# Shaping a minibinder around a strand of a DUF3782 protein

A tyrosine in a loop of this bacterial DUF3782 domain-containing protein offered a binder both an aromatic ring to lean on and a hydroxyl for hydrogen bonding. Beside it lay a strand with an open backbone edge, addressed here by a 72-residue minibinder. All structures and binding outcomes below were predicted by computation, and none was measured.

Target sequence: MVVNGKEAIAIEVKSKLSQDDVDEHLERLGKFKRLLPRYQSFNLLGAVAAMVIPGDVARYAYRKGLFVIAQSGEDLVILNDGKFKPQAW

Starting binder: SPALDLSDPEILEAIKRAVREVLADVLEAEAARLREDDFAPGLLVVTREGDGPLEFHRYAARGDRIREIPPQ

In silico complex, binder last:
Amino acid sequence: MVVNGKEAIAIEVKSKLSQDDVDEHLERLGKFKRLLPRYQSFNLLGAVAAMVIPGDVARYAYRKGLFVIAQSGEDLVILNDGKFKPQAW
Amino acid sequence: SPALDLSDPEILEAIKRAVREVLADVLEAEAARLREDDFAPGLLVVTREGDGPLEFHRYAARGDRIREIPPQ
Repeated sequence: MVVNGKEAIAIEVKSKLSQDDVDEHLERLGKFKRLLPRYQSFNLLGAVAAMVIPGDVARYAYRKGLFVIAQSGEDLVILNDGKFKPQAW
Repeated sequence: SPALDLSDPEILEAIKRAVREVLADVLEAEAARLREDDFAPGLLVVTREGDGPLEFHRYAARGDRIREIPPQ
């Protein structure tokens, strides 16, 4: 962690999230600061968001250190619990 | 102190509003892909510096190629 108070979260948004979507997002996060140099001084976290997230895909994204935001009824909710530790990229 | 604390209800609600706007564009782009569109518009980056304002930047991507979508 290099810079106090400079935080970014990159959120991949889909209608229905697949594991391929999560993998592609993780790959992009791994090279994110190279692809978008404007974020090089930020502490970078990741998230996925979708209307539909199959349960196994949500658990996978959680285990990979991503915030998971899903539709529940007419609302969006964060699915991560208090034990979640976000990965920094 | 985390500038982007998703347990803060004001921050989370602002992010949710932005996610809903991006989701609308994602749904429109999915319909348009039947007509040849290479870039997926669903990447949203939220930043905050210290106690400053939340900033939202939207991107369309194809693999490693990323382009910013201008504000509406």

In the starting model, the binder's first strand, from G42 to R48, paired with the target's strand from E7 to V13. On one side, the binder's helix covered target I11, V13, M51 and L76. On the other, its sheet met target F32, L36, R38 and that tyrosine, Y39. Each variant was built on the best design so far and compared with it. Substitutions always refer to the binder.

## The paired strand and its flanks

I'd call V45I/V46T/Y59F a heavy loss for predicted binding. V45 had rested against target A10, F32 and Y39, V46 had paired with the backbone of target I9, and Y59 had hydrogen-bonded to target R38 and Y39. The variant yielded no reliable docked structure. Crowding at 45, added polarity at 46 or the missing hydroxyl at 59 could each have contributed.

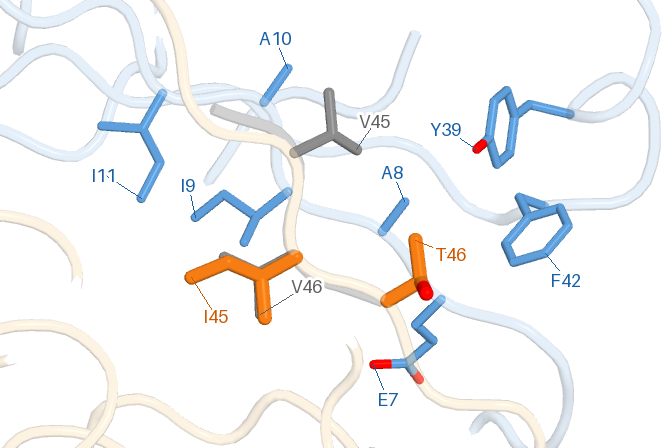
V45I and V46T near target I9, A10 and Y39, with old side chains gray, new ones orange and target residues blue. Only one of the repeated predictions is pictured each time, with dashes for its possible hydrogen bonds; the text follows the consensus of the predictions, so the two can differ.

With E30M engineered in, the binder was predicted to be an essentially unchanged partner. The helix's glutamate had hydrogen-bonded to target S15, whereas methionine only grazed it. That polar contact appeared dispensable.

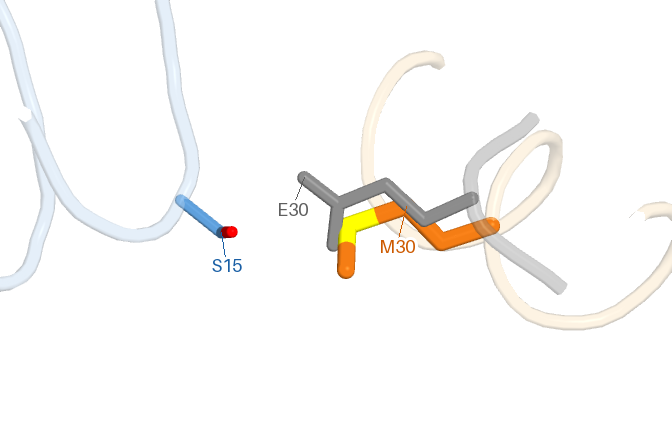
E30M beside target S15.

The predicted annotation for L4R was affinity-neutral. L4, in the binder's N-terminal loop, had lain against target E7, A8 and I9 and made a backbone hydrogen bond to E7. Arginine kept no lasting contact, suggesting that the complex depended little on this leucine.

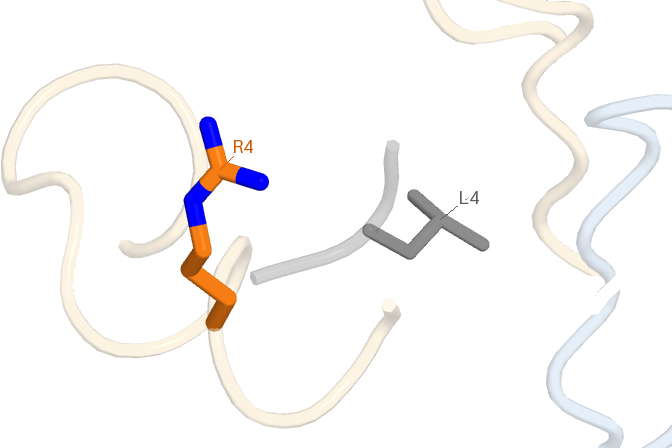
L4R, with the old binder laid onto the new pose and no target residue close enough to draw.

## The helix and the sheet's outer contacts

V22T hurt predicted binding. Threonine touched target V13 as valine had, though binder V19, one turn away, lost its contact with V13. The two side chains are similar in shape, so the likely cost was placing a hydroxyl against a nonpolar surface.

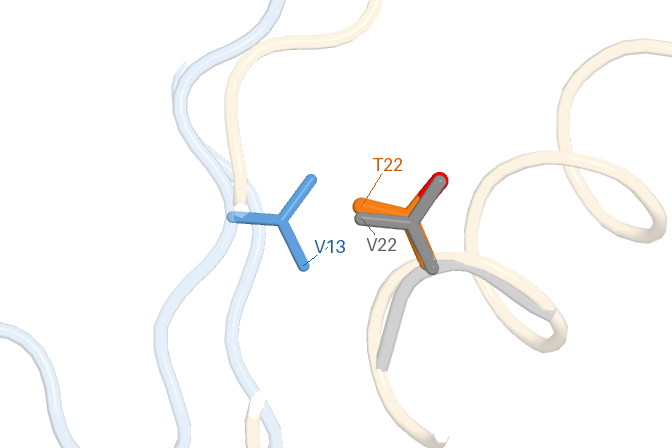
V22T against target V13.

I'd call I66V neutral in the predictions. On the binder's third strand, isoleucine had reached target R28, L35 and L36, while the shorter valine reached only L36. The extra reach seemed unnecessary, although a new salt bridge from binder R20 to target D75 may have compensated.

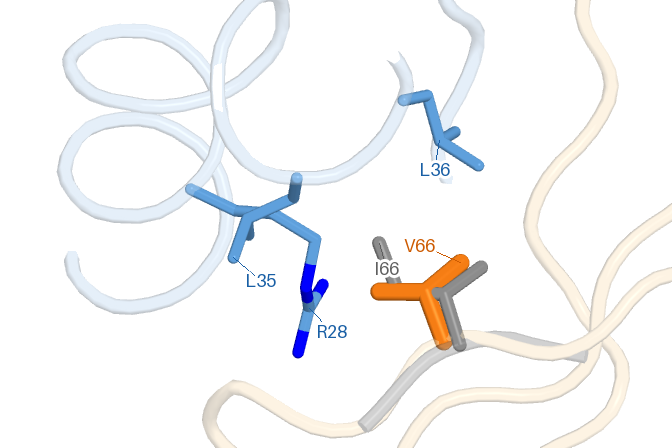
I66V near target R28, L35 and L36.

Carrying L43I, the binder became a looser partner in the model. Leucine on the paired strand had packed against target F32, but isoleucine met target R28 instead, and binder D64 lost touch with target L35. Branching closer to the backbone probably made isoleucine a poorer fit for the aromatic ring.

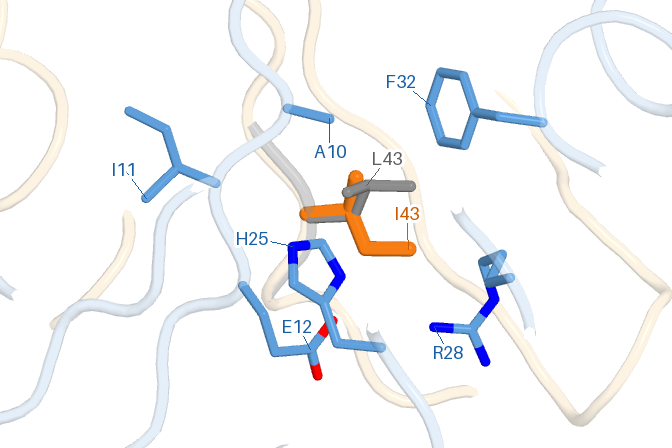
L43I among target H25, R28 and F32.

E68I earned a predicted annotation of affinity-neutral. It removed the third strand's salt bridge to target R38, and isoleucine found no stable partner. Binder H57 meanwhile gained packing and a hydrogen bond with target Y39, which may have offset the loss.

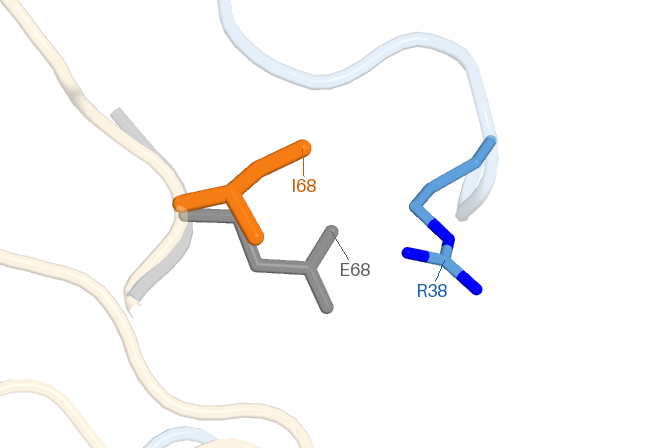
E68I near target R38.

K16R helped predicted binding and was carried forward into the best design so far. Like lysine, arginine reached from the helix to pack against target L76 and hydrogen-bond to its backbone. Its broader charged tip may have suited that bond, but the contacts did not explain the gain. Binder L12 newly touched target I78, yet it had also done so with L4R and V22T.

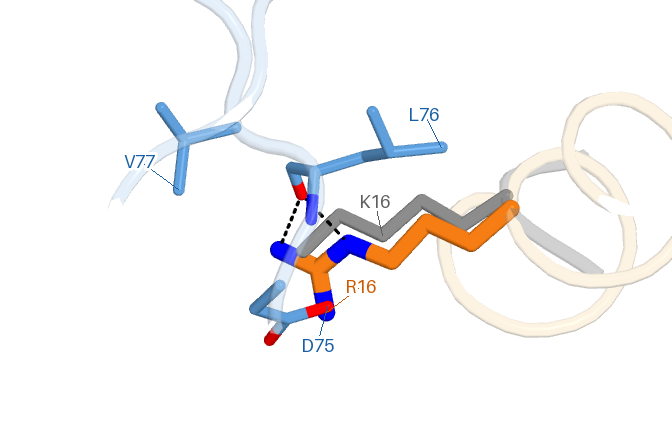
K16R beside target D75, L76 and V77.

I'd rate E30F as neutral for predicted binding. The hydrogen bond to target S15 disappeared, and the ring settled on nothing in the target. As with methionine, a nonpolar side chain here brought no evident benefit or cost.

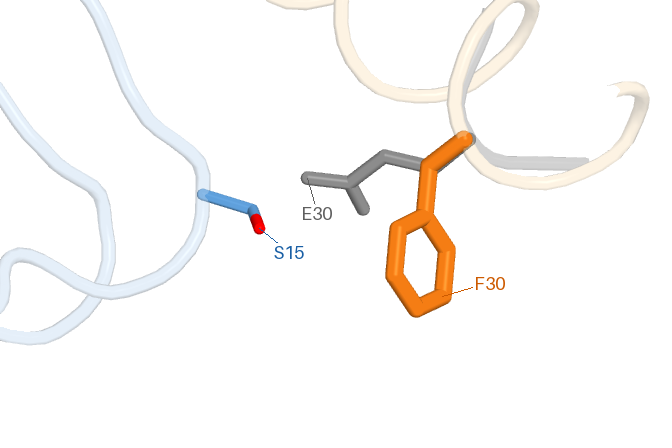
E30F near target S15.

With R20N/A40D/E68V, the target was predicted to find a much looser partner. R20 had formed a salt bridge with target D75 and a hydrogen bond to the backbone of target E74, whereas asparagine merely brushed target Q71. At the start of the paired strand, D40 gained a salt bridge to target K14 but sat near the like charge of target E24. V68 gave up the bridge to target R38, and binder H57 and Y59 lost their hydrogen bonds to it. Since E68I had been tolerated, suspicion fell more on the other substitutions, though neither was isolated.

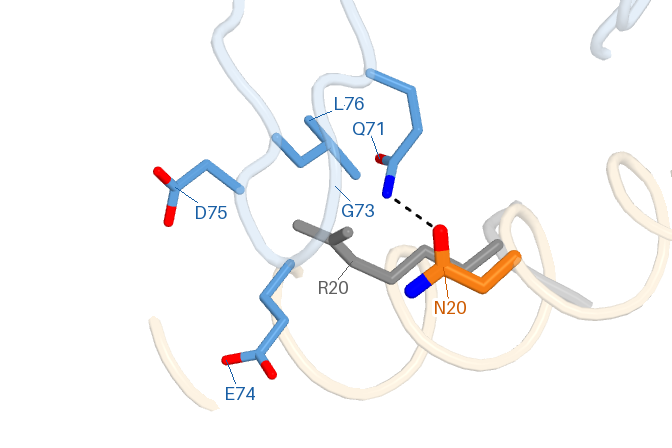
R20N near target Q71, E74 and D75.

## Both faces of the paired strand

For L44K, the computed annotation was affinity-neutral. Lysine lost leucine's packing against target I11 but preserved the backbone hydrogen bond to it. Strand pairing uses main-chain atoms, which may explain why so different a side chain was accepted.

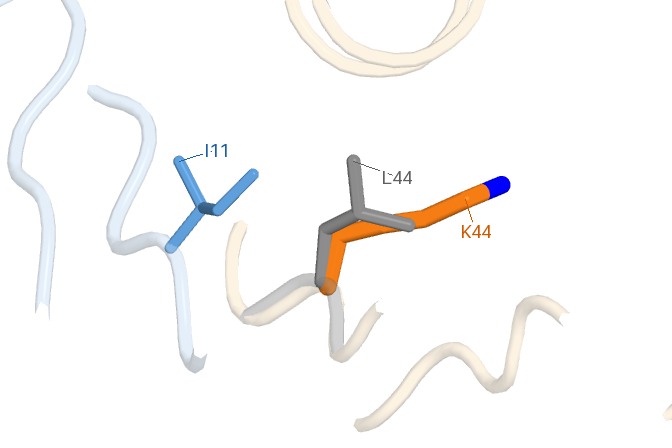
L44K beside target I11.

V45A improved predicted binding and joined K16R in the best design so far. Valine had touched target A10, F32 and Y39, while alanine touched only Y39. A smaller side chain may have let the strands settle more comfortably, but the contacts alone gave no reason for the gain.

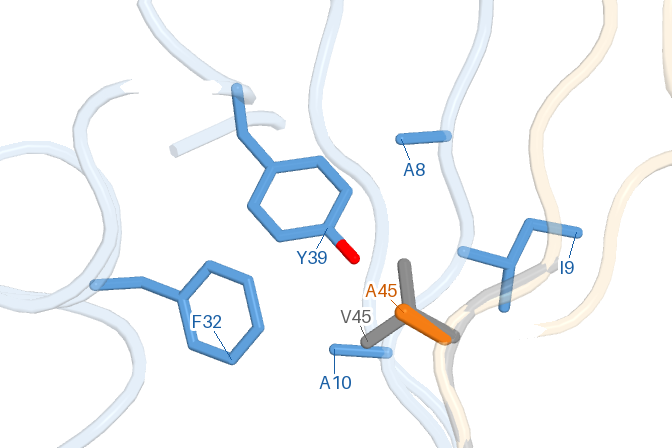
V45A among target A10, F32 and Y39.

## The helix and the loop beyond it

I'd call R20K a draw for predicted binding. Lysine traded the salt bridge with target D75 for a hydrogen bond to the backbone of target E74 and packing on target L76. This edge of the site apparently accommodated either long, positive side chain.

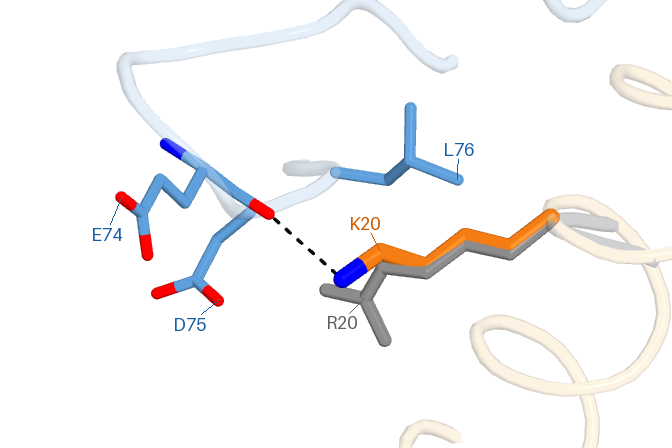
R20K beside target E74, D75 and L76.

Once D37G was introduced, the modelled binder became a far looser partner. Neither residue, in the loop between helix and paired strand, made a persistent target contact, so the interface offered no explanation. Aspartate may have helped hold the loop in a shape that glycine could not maintain.

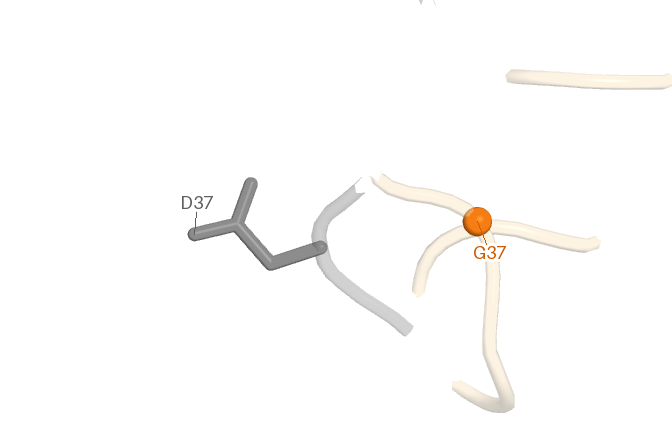
D37G, with the old binder laid onto the new pose and no target residue near enough to show.

The predicted annotation for V26D was affinity-reducing. Valine had packed against target K14, but aspartate formed no salt bridge with that lysine and only skimmed target S15. Binder L27 also left target M51, and binder E30 lost its bond to S15. A short, charged side chain probably unsettled this end of the helix.

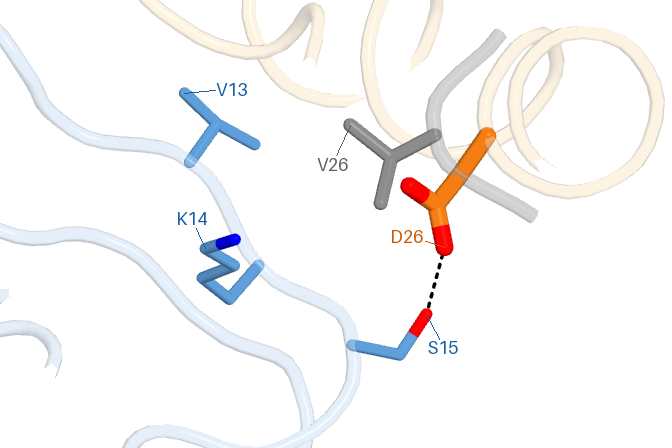
V26D near target V13, K14 and S15.

## Across the interface

L4H/R20K/R48K weakened predicted binding. Histidine abandoned leucine's packing on target E7, A8 and I9, and binder D5 came near the like charge of E7. K20 touched target L76 in place of bridging to target D75, while K48 kept the backbone bond to E7. R20K and a different replacement of L4 had each been tolerated, but the cost could not be assigned to any one substitution.

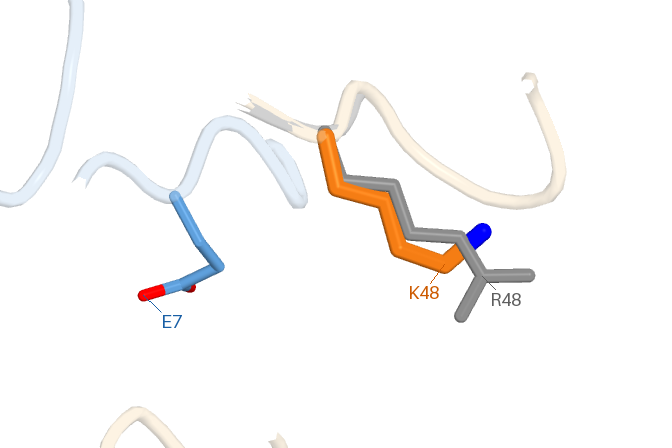
R48K beside target E7.

I'd count R16Y/L43E/E49L as a major predicted loss. Tyrosine spread over target I69, L76 and V77, hydrogen-bonding to the backbone of target I78 instead of L76. L49 packed on target K6 and F42 as glutamate had. E43 still touched target F32 and gained a salt bridge to target R28, but lay close to target E12. Repulsion there was a plausible cause, though it was not tested alone.

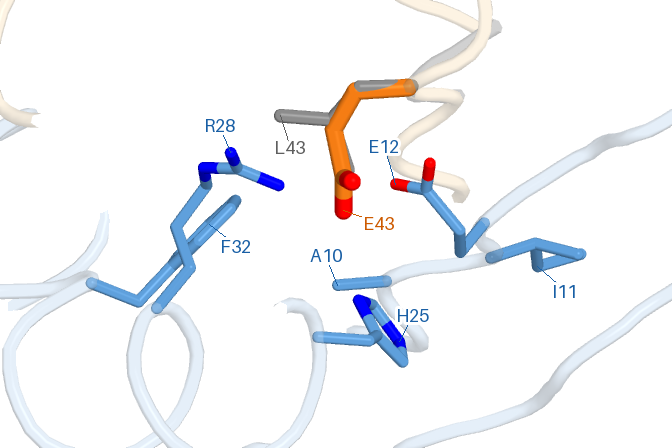
L43E among target E12, R28 and F32.

Engineering in R48N/H57D/A61Y gave a looser predicted partner. N48 retained the backbone bond to target E7. On the second strand, D57 replaced histidine's packing on target R38 with a salt bridge and hydrogen-bonded to target Y39. Where alanine had scarcely reached target R28, Y61 packed against it and bonded to target E12. Binder L6 lost target I9, but the contacts did not clearly explain why so attractive a set of additions fared worse.

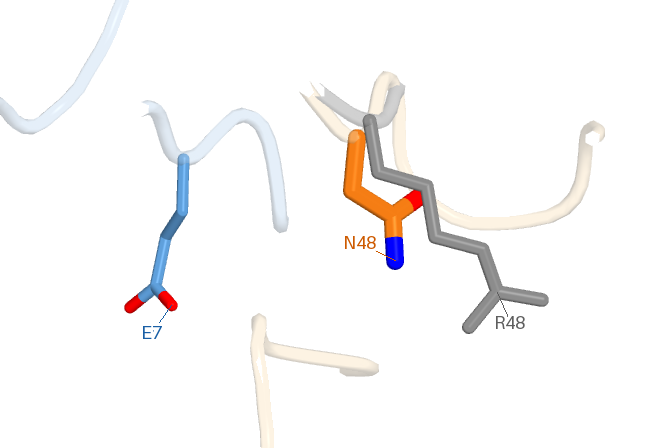
R48N beside target E7.

The computed annotation for R16K/R33G/A45V was affinity-enhancing, and it became the best design so far. K16 held target L76 as arginine had, and V45 regained target A10 and F32, while binder R20 lost its bridge to target D75. Position 33, in the loop after the helix, had no lasting target contact as either arginine or glycine. Glycine can adopt backbone angles that other residues resist, so it may have eased the turn toward the paired strand.

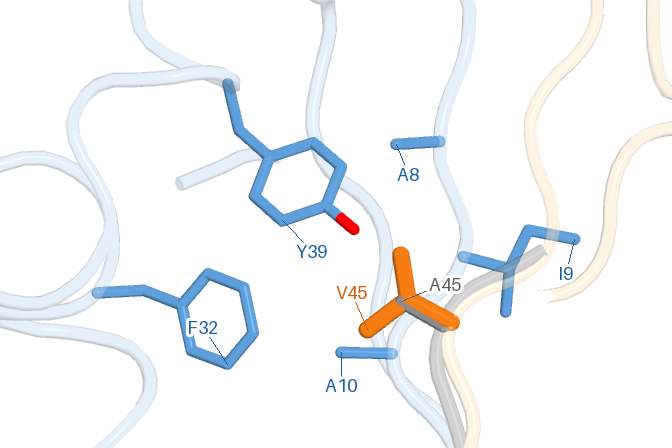
A45V among target A10, F32 and Y39.

## The complete complex

The best design overall was this one: SPALDLSDPEILEAIKRAVREVLADVLEAEAAGLREDDFAPGLLVVTREGDGPLEFHRYAARGDRIREIPPQ

Its interface was predicted with confidence, and its predicted binding was far better than the starting binder's. Because positions 16 and 45 had reverted, R33G was the only remaining difference and accounted for that gain. The target contacts were nearly the same as at the start, pointing to an effect on the binder's own shape.

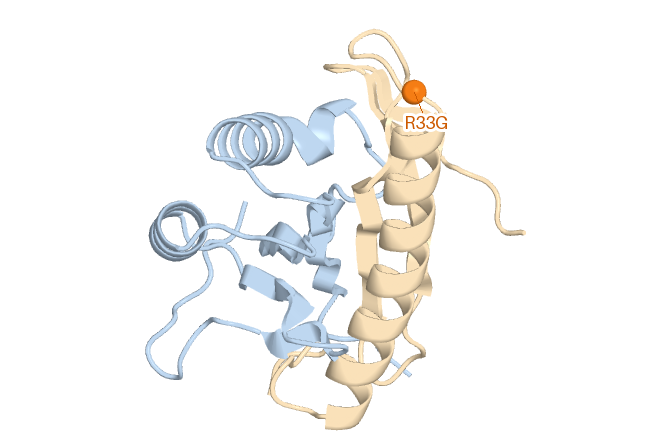
The final complex, with the target pale blue, the binder pale orange and the position that differs from the start shown as orange spheres.

## What the target wants

The predictions favored a binder strand paired with target E7, I9, I11 and V13 through the backbones of positions 48, 46, 44 and 42. On the face toward target F32 and Y39, they preferred leucine over isoleucine at 43 and accepted a small nonpolar residue, alanine or valine, at 45. Y59 lay against target L36, R38 and Y39 in the final design, though its contribution was never isolated.

Along the helix, the models favored nonpolar packing over target I11, V13, K14 and M51, supplied by V19, V22, L23, V26 and L27. Threonine at 22 and aspartate at 26 were changes to avoid. Lysine or arginine suited 16 and 20, near target L76. Positions 4, 30, 44, 66 and 68 tolerated the single substitutions tried, without predicted gain.

In the connecting loop, the predictions favored glycine at 33 and strongly preferred aspartate over glycine at 37, although neither position held the target. They gave little reason to chase extra salt bridges, and good reason to attend to the loop linking the helix and the paired strand.